The target is an HTH dtxR-type domain-containing protein from a Thermoprotei archaeon.

Target sequence: MHKIQIACPIGLIDLSLTRGLEEYLKAIHRIQRAKGEVRVKDLSEAMKVRAASASEAVRRLARLGLVEHESYGSVKLTVEGLRRARELEERFLSLKLFLERVLGVEPAKAEEESCALEHFISIEAARKLAKLVEQRAGARRP

Starting minibinder sequence: SNAAEFERLAREHPEHRPSMMRRKRLGDRFVAEVAAVAGGGEGAEFVRELRENVDKILLLYAILAIKKSEANQ

The two are predicted to dock like this:
């Protein structure tokens, strides 16, 4: 079962589709920073999937303008792909901060849950929350 | 609304209700604290948008906790 089914539908939540492609985008970004070159094999190993599944995800990301095919078997992030990957990281950090500082979630759990939740909050909301949490922290200092 | 759905989940999942209500109380306090400080510069729309974002996060977190509990059965 890949989705939570709620009796009263929440149209904003689809945990399976958006997370899948964004997880590949994150993996490509990480590998590109570490190695400079990303191959489908690297992705299949990092994502623990068959090469066919990784290849299909790359094709979908390419159709979206987020990655380009380089020479044989290699991919890289486009300018837009990099921007989107950085926004995902920013969403993660903003959520982690909110969960820790506002909801009192312990750090290891906040990190784990923020990885799951980052796909479902807009960058705009994440930025606003991060600013407000920082302002709260500054205001409470004597 | 995200708040209404949250309350429905809390009623339907009594094993999760105590932790859900604890987090809701903390989130509600955060919104109230921001609203009190923001009264000089921001309008009601700003506070309303914050309320919506916090409600969404509370709901999403509750859904994840319930999903993890079901996956472990």
């Amino acid at each position: 079962m890949h989705k939570i089914q709620i009796a009263c539908p929440i149209g904003l939540i689809d945990l399976s589709l958006t997370r899948g492609l964004e997880e590949y985008l994150k993996a490509i970004h990480r590998i590109q920073r570490a190695k400079g070159e990303v191959r489908v094999k690297d992705l299949s190993e990092a994502m623990k999937v068959r090469a066919a599944s990784a290849s299909e995800a790359v094709r979908r990301l390419a159709r979206l303008g987020l990655v380009e095919h380089e020479s044989y078997g290699s991919v890289k992030l486009t300018v837009e792909g990099l921007r989107r990957a950085r926004e995902l990281e920013e969403r993660f950090l903003s959520l982690k901060l909110f969960l820790e500082r506002v909801l009192g979630v312990e750090p290891a759990k906040a990190e784990e849950e923020s990885c799951a939740l980052e796909h479902f909050i807009s960058i705009e909301a994440a930025r606003k929350l991060a600013k407000l949490v920082e302002q709260r922290a500054g205001a409470r200092r004597p | 609304s995200n708040a209404a759905e949250f309350e429905r989940l809390a009623r339907e999942h009594p094993e999760h209700r105590p932790s859900m209500m604890r987090r809701k109380r903390l989130g509600d306090r955060f919104v109230a604290e921001v609203a009190a400080v923001a009264g000089g510069g921001e309008g009601a729309e700003f506070v309303r948008e914050l309320r919506e974002n916090v409600d969404k996060i509370l709901l999403l977190y509750a859904i994840l906790a319930i999903k993890k509990s079901e996956a472990n059965q």

All structures and binding effects described here are predicted by computation, and none has been measured.

Is predicted binding diminished in the L58F, L64I mutant, relative to the starting parent sequence?

Result: Yes, it is diminished. Both changes lie in binder helix 3. Leu58 rests against target Leu103, a contact Phe58 does not hold, and Ile64 only grazes target Ala116 and Leu117, which Leu64 covers. The binder also loses Tyr61's contacts with target Leu99 and Val105, and a salt bridge to target Glu113 passes from Lys68 to Arg23. Poorer hydrophobic fit is the likely cause, and the parent sequence stays.

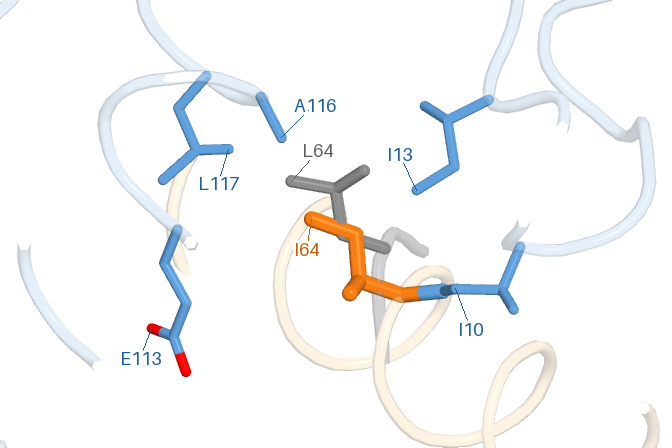
L64I near target Glu113, Ala116 and Leu117, with the old side chain gray, the new one orange and target residues blue. Dashes in these pictures mark polar contacts in a single prediction; the text counts only contacts that most of the models share.

Does E49R with K56A bring about stronger predicted binding than that of the parent sequence?

Result: No, predicted binding weakens sharply, and the mutant cannot be placed reliably on the target. In helix 3 of the parent sequence, Glu49 forms a salt bridge with target Lys128, while Lys56 touches target Leu12 and hydrogen-bonds to the backbone of target Phe120. Arginine could turn the first attraction into repulsion, and alanine cannot make that hydrogen bond.

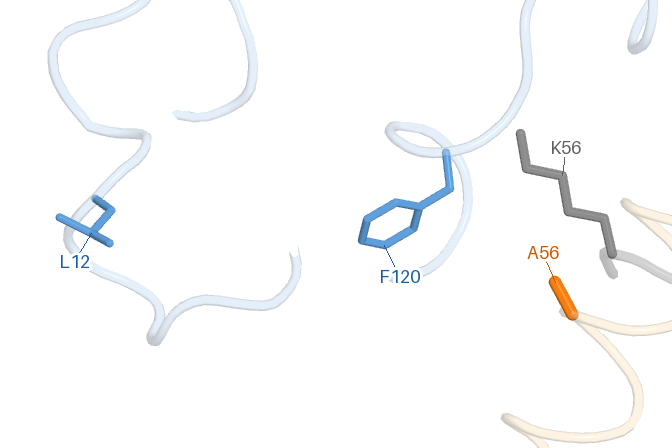
K56A beside target Leu12 and Phe120.

Gain, loss or no change in predicted binding from F30M with K68Y?

Result: A large loss, with no dependable model of the complex. Phe30, in binder helix 2, sits among target Phe98, Val102, Leu132, Val133 and Arg136. Binder Lys68, in helix 3, pairs with target Glu112 and Glu113. Methionine replaces a flat ring with a flexible chain and tyrosine removes a positive charge, so either could be responsible.

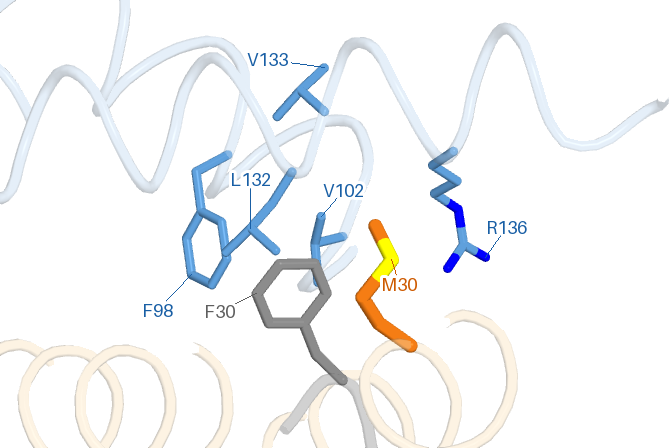
F30M among target Phe98, Val102, Leu132, Val133 and Arg136.

Might the F30R, E49R mutant be expected to bind the target more poorly?

Result: Yes, far poorer binding is expected, and its position on the target is uncertain. Binder Arg30 would bring a charge into a mostly hydrophobic patch beside target Arg136, and Arg49 would face target Lys128. Both mutants containing E49R fare badly, which suggests like-charge repulsion without isolating it.

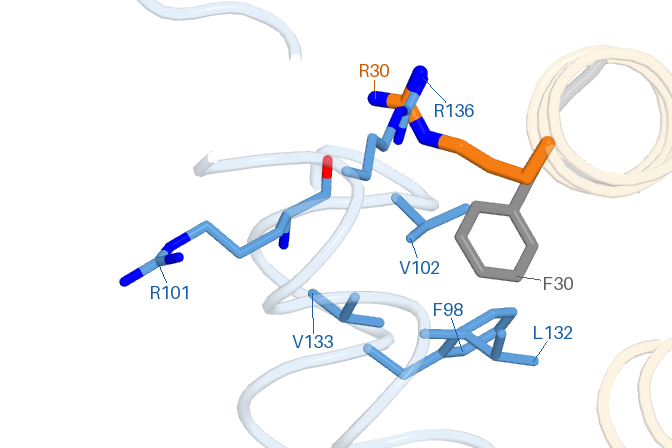
F30R laid onto the parent sequence's pose, near target Phe98, Val102, Leu132 and Arg136.

Is predicted binding diminished in the R23Y, N53L mutant?

Result: No; it is enhanced. Arg23 in binder helix 2 only brushes target Leu103, whereas Tyr23 lies against both Leu103 and Val105. In helix 3, Asn53 hardly reaches target Ala125, whereas Leu53 meets target Ile121, Ala125 and Leu129. The binder shifts, and its Tyr61 lets go of target Val105. Both new side chains plausibly help by covering nonpolar surface that the polar originals leave underused. This mutant becomes the parent sequence.

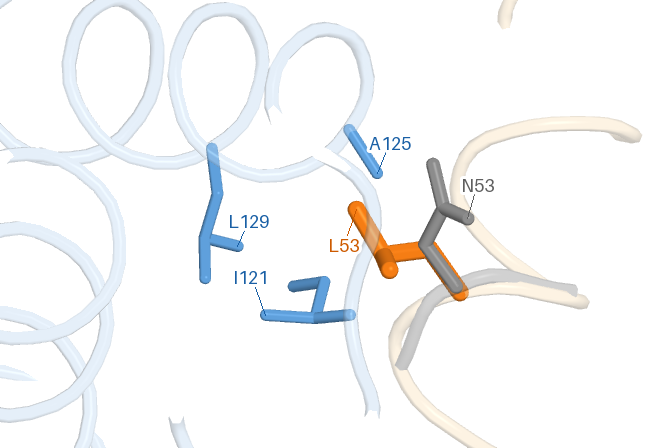
N53L with target Ile121, Ala125 and Leu129.

Does L26I with V54A bring about stronger predicted binding than that of the new parent sequence?

Result: No, predicted binding is much weaker, and no trustworthy arrangement emerges. Leu26 in binder helix 2 contacts target Leu103, and Val54 in helix 3 contacts target Phe98. Isoleucine branches closer to the backbone and alanine is shorter than valine, so either may loosen the fit.

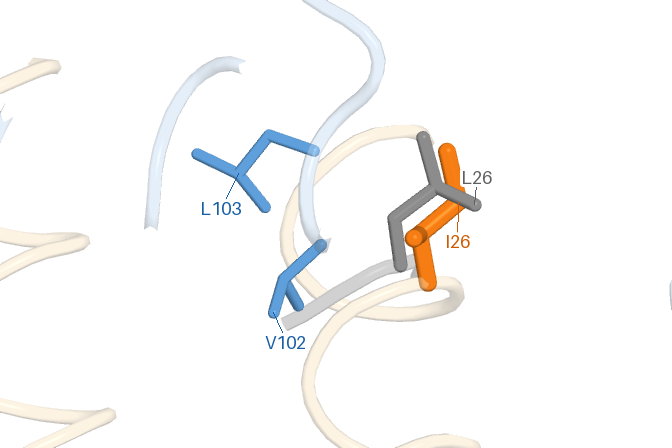
L26I next to target Val102 and Leu103.

Gain, loss or no change in predicted binding from E33T with I63F?

Result: A large loss. Glu33 in binder helix 2 forms a salt bridge with target Arg136, which the short, neutral Thr33 scarcely reaches. Position 63, in helix 3, has no lasting contact with the target as either isoleucine or phenylalanine. The missing charge pair is the more obvious explanation, although an indirect effect of Phe63 remains possible.

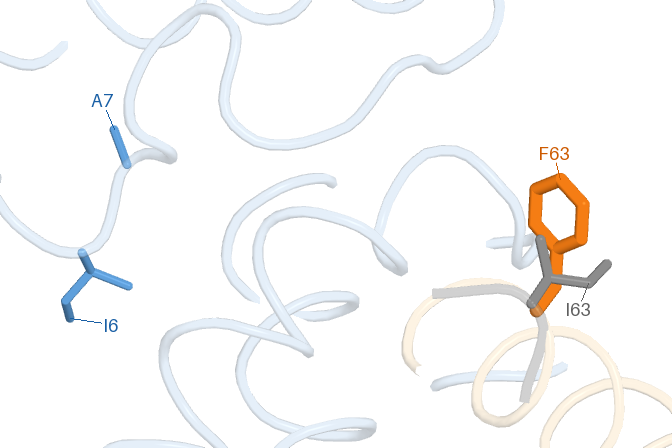
I63F with target Ile6 and Ala7.

Might the H16F, K67A mutant be expected to bind more poorly?

Result: No; binding should be similar, and the parent sequence is kept. Neither position 16 in binder helix 2 nor position 67 in helix 3 engages the target consistently, before or after. Binder Leu64 picks up a contact with target Glu113, to no evident benefit.

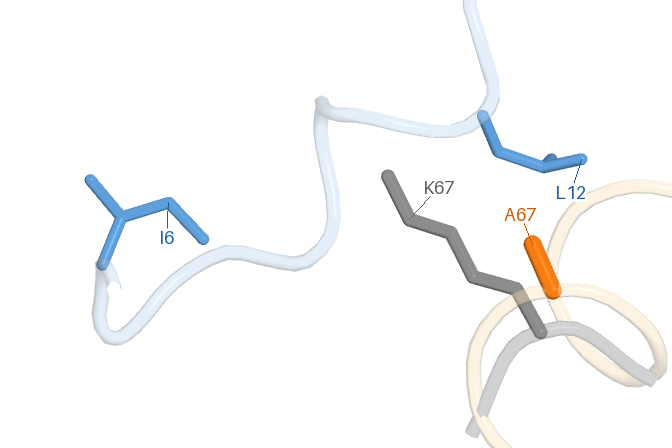
K67A with target Ile6 and Leu12.

Is predicted binding diminished in the V54A, L64I mutant?

Result: Yes, greatly. Binder Ala54 loses the contact that Val54 makes with target Phe98, while Ile64 retains target Ala116 and Leu117 and adds Phe120. The contacts point toward a gap at position 54, and both V54A mutants do badly. The earlier L64I mutant also loses ground, however, so neither change is cleared.

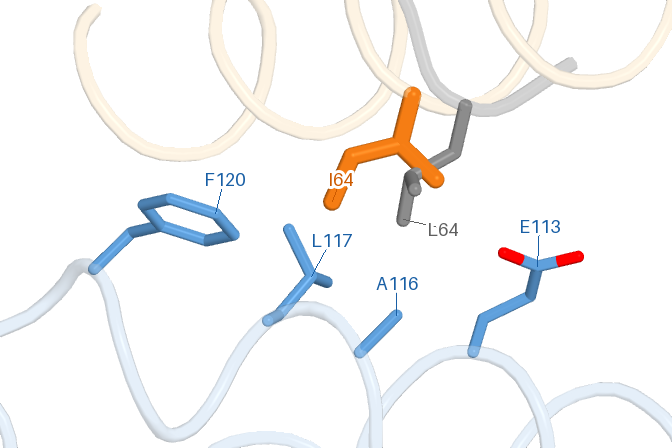
L64I among target Glu113, Ala116, Leu117 and Phe120.

Does N2M with G27Y bring about stronger predicted binding than that of the parent sequence?

Result: No, predicted binding falls steeply, leaving the binder without a well-defined place. Asn2 in binder helix 1 only skims target Pro9. Gly27 in helix 2 lies just within reach of target Val102 and Leu103, where there may be no room for a tyrosine ring. The effect of Met2 cannot be separated out.

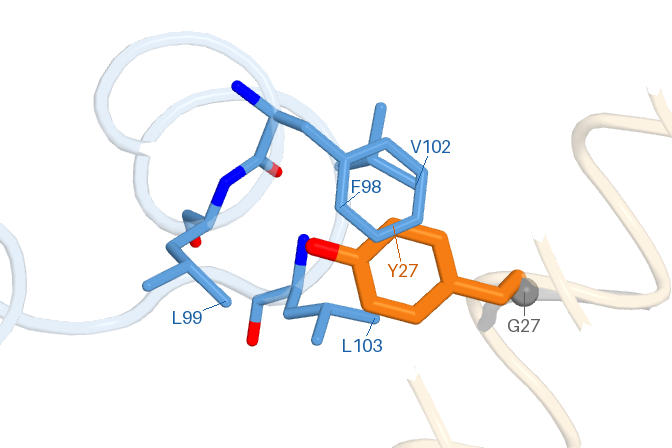
G27Y laid onto the parent sequence's pose, near target Phe98, Leu99, Val102 and Leu103.

Gain, loss or no change in predicted binding from L26F with L58F?

Result: A large loss, and the modelled complex is unreliable. Binder Leu26 and Leu58 both lean on target Leu103, from different helices. Enlarging them together may crowd that spot. L58F is also present in an earlier mutant that loses ground, which makes it a suspect.

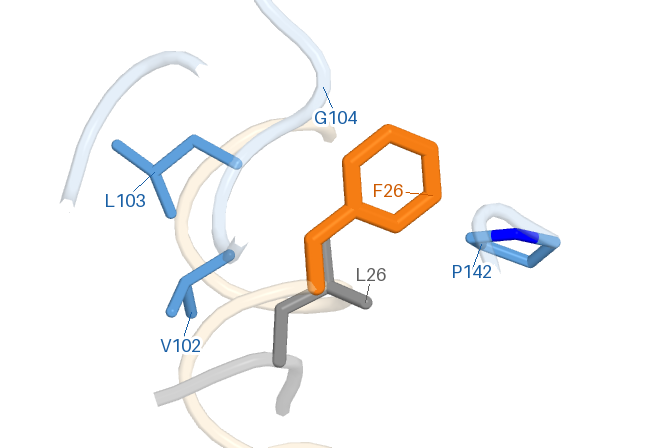
L26F near target Val102, Leu103 and Gly104.

Might the G27W, F30I mutant be expected to bind more poorly?

Result: Yes, much poorer binding is expected, with no convincing placement on the target. Tryptophan adds great bulk at binder position 27, near target Val102 and Leu103, while isoleucine removes the ring that spans target Phe98 and Leu132. Both mutants with an aromatic residue at 27 fare badly, consistent with a tight space, though each carries a second change.

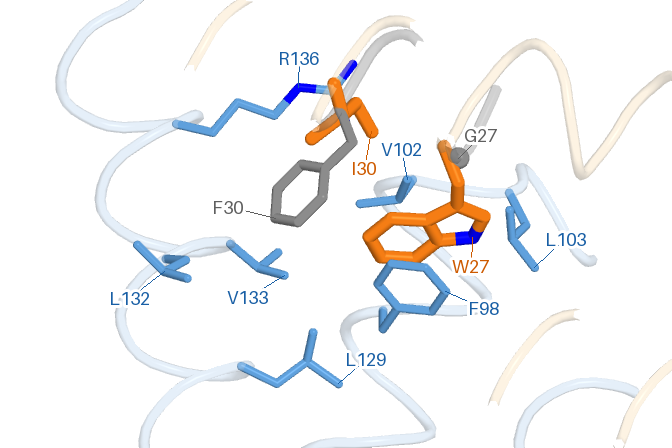
F30I and G27W laid onto the parent sequence's pose, near target Phe98, Val102, Leu103 and Leu132.

Is predicted binding diminished in the R51Q, Y61L mutant?

Result: No; it is enhanced. Both changes are in binder helix 3, where position 51 makes no persistent target contact either way. Leu61 keeps Tyr61's contacts with target Leu99 and Glu113 and adds Leu117, while binder Leu64 gains target Glu113. The improvement comes despite some losses, including binder Leu53's contact with target Ile121 and Lys68's salt bridge to target Glu113. Leucine may suit this largely nonpolar site better than tyrosine, but Gln51 could contribute indirectly. This mutant becomes the parent sequence.

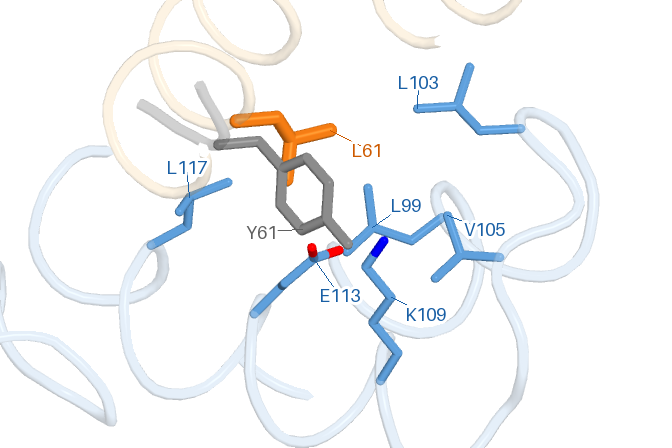
Y61L among target Leu99, Val105, Glu113 and Leu117.

Does F30G with I63D bring about stronger predicted binding than that of the updated parent sequence?

Result: No; predicted binding roughly matches it, and the parent sequence stays. Binder Gly30 keeps only a faint touch on target Val102 and Arg136, and Asp63, like Ile63, makes no stable target contact. The binder shifts, bringing its Val34, Phe46 and Leu50 against target Gln135, Lys131 and Lys128, respectively, as Phe46 leaves target Leu132. This repacking may compensate for the missing ring. Phe30 is therefore not indispensable here, and the earlier losses cannot simply be blamed on its removal.

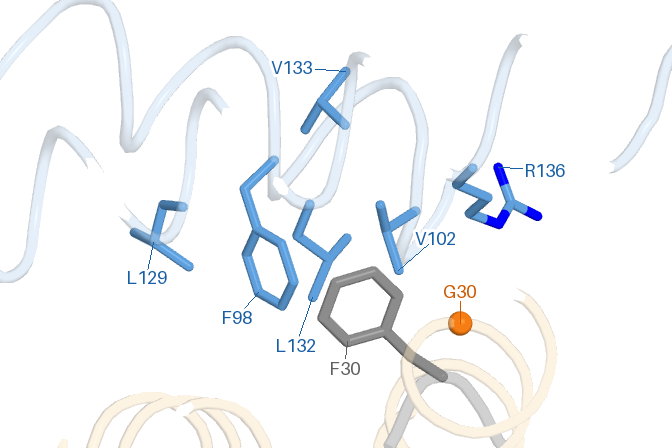
F30G with target Phe98, Val102, Leu132, Val133 and Arg136.

Gain, loss or no change in predicted binding from R22T with L64V?

Result: Essentially no change, so neither is carried forward. Thr22 in binder helix 2 gives up Arg22's marginal contact with target Leu103. Binder Leu64 touches target Ile10, Glu113 and Ala116, whereas Val64, in a shifted pose, touches Ala116 and Leu117. Since valine is tolerated, branching near the backbone seems insufficient to explain the L64I mutants.

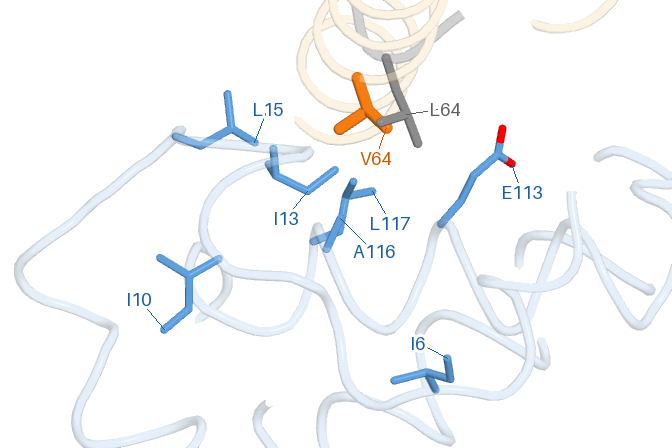
L64V near target Ile10, Glu113, Ala116 and Leu117.

Might the F46H, L60I mutant be expected to bind more poorly?

Result: No; binding should be similar, and the parent sequence stands. In binder helix 3, His46 loses Phe46's contacts with target Lys128 and Leu132, while Ile60 preserves Leu60's with target Leu117 and Phe120. New contacts from binder Leu53 to target Ile121 and from binder Ile57 to target Leu117 may offset the loss.

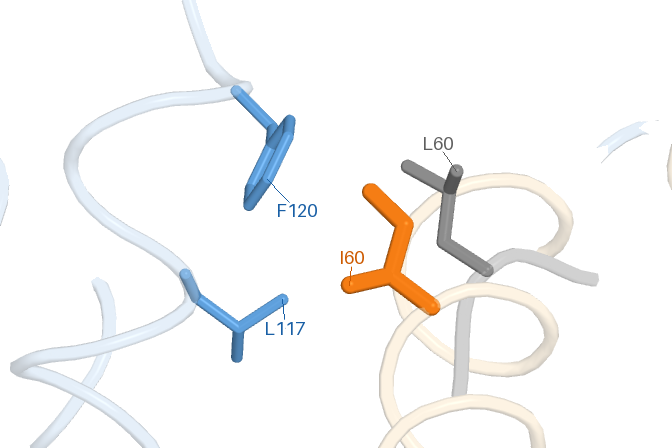
L60I beside target Leu117 and Phe120.

Is predicted binding diminished in the V54F, L60F mutant?

Result: Yes, severely. Each ring reaches further, with binder Phe54 adding target Leu103 to Phe98, and binder Phe60 adding target Ala116 to Leu117 and Phe120. Yet binder Ile57, Leu58 and Leu61 lose target Leu95, Leu103 and Leu99, respectively. The extra bulk may prop helix 3 away from the surface, costing more than it gains.

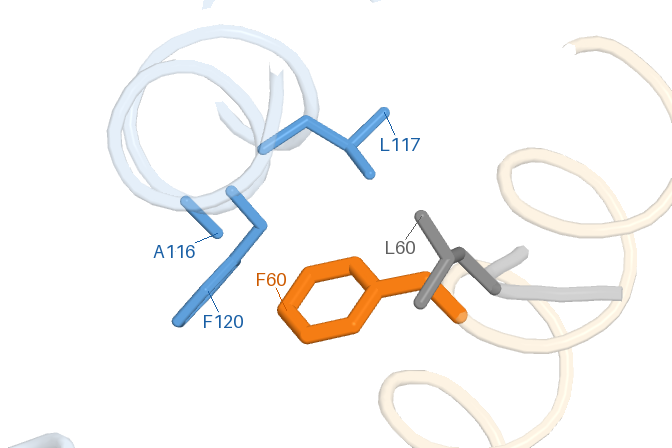
L60F with target Ala116, Leu117 and Phe120.

Does L26F with K56A bring about stronger predicted binding than that of the parent sequence?

Result: No; predicted binding is about equal, so the parent sequence is retained. Binder Phe26 contacts target Leu103 as Leu26 does. Ala56 loses the hydrogen bond to the backbone of target Phe120 and only grazes target Ile6, and the salt bridge from binder Glu49 to target Lys128 also disappears. This tolerance casts more suspicion on L58F and E49R, the earlier partners of these changes, although the parent sequence has since changed. It also suggests that Arg49 would do more harm than merely losing that bridge.

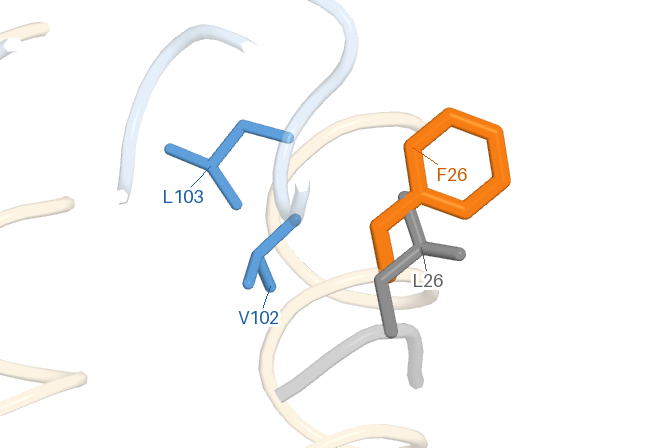
L26F next to target Val102 and Leu103.

The best design overall carries R23Y, N53L, R51Q and Y61L. It is predicted to bind far better than the starting design, with a confidently modelled interface.

Final sequence: SNAAEFERLAREHPEHRPSMMRYKRLGDRFVAEVAAVAGGGEGAEFVRELQELVDKILLLLAILAIKKSEANQ

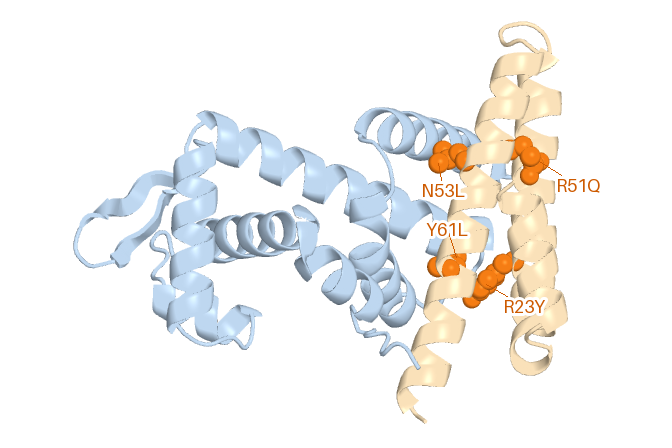
The whole final complex, with the target pale blue, the binder pale orange and side chains that differ from the start as orange spheres.

The predictions favor a closely fitted hydrophobic face on binder helices 2 and 3. Along helix 3, they favor medium-sized aliphatic side chains: Leu53 against target Ala125 and Leu129, Val54 and Ile57 against target Phe98, Leu58 against target Leu103, and Leu60 and Leu61 around target Leu117. On helix 2, they favor Tyr23 over target Leu103 and Val105, with leucine or phenylalanine at 26. Binder Phe30 covers a broad patch, though glycine is tolerated in one shifted mutant, and positions 46, 56 and 64 also allow some variation.

Around this face, the favored design pairs its Glu33, Glu49 and Lys68 with target Arg136, Lys128 and Glu112, respectively. The predictions argue against arginine at binder position 49, removing the acid at 33, large rings at 27 or 58, shrinking Val54, and enlarging 54 and 60 together. Because every mutant combines changes, these preferences for single positions remain inferences.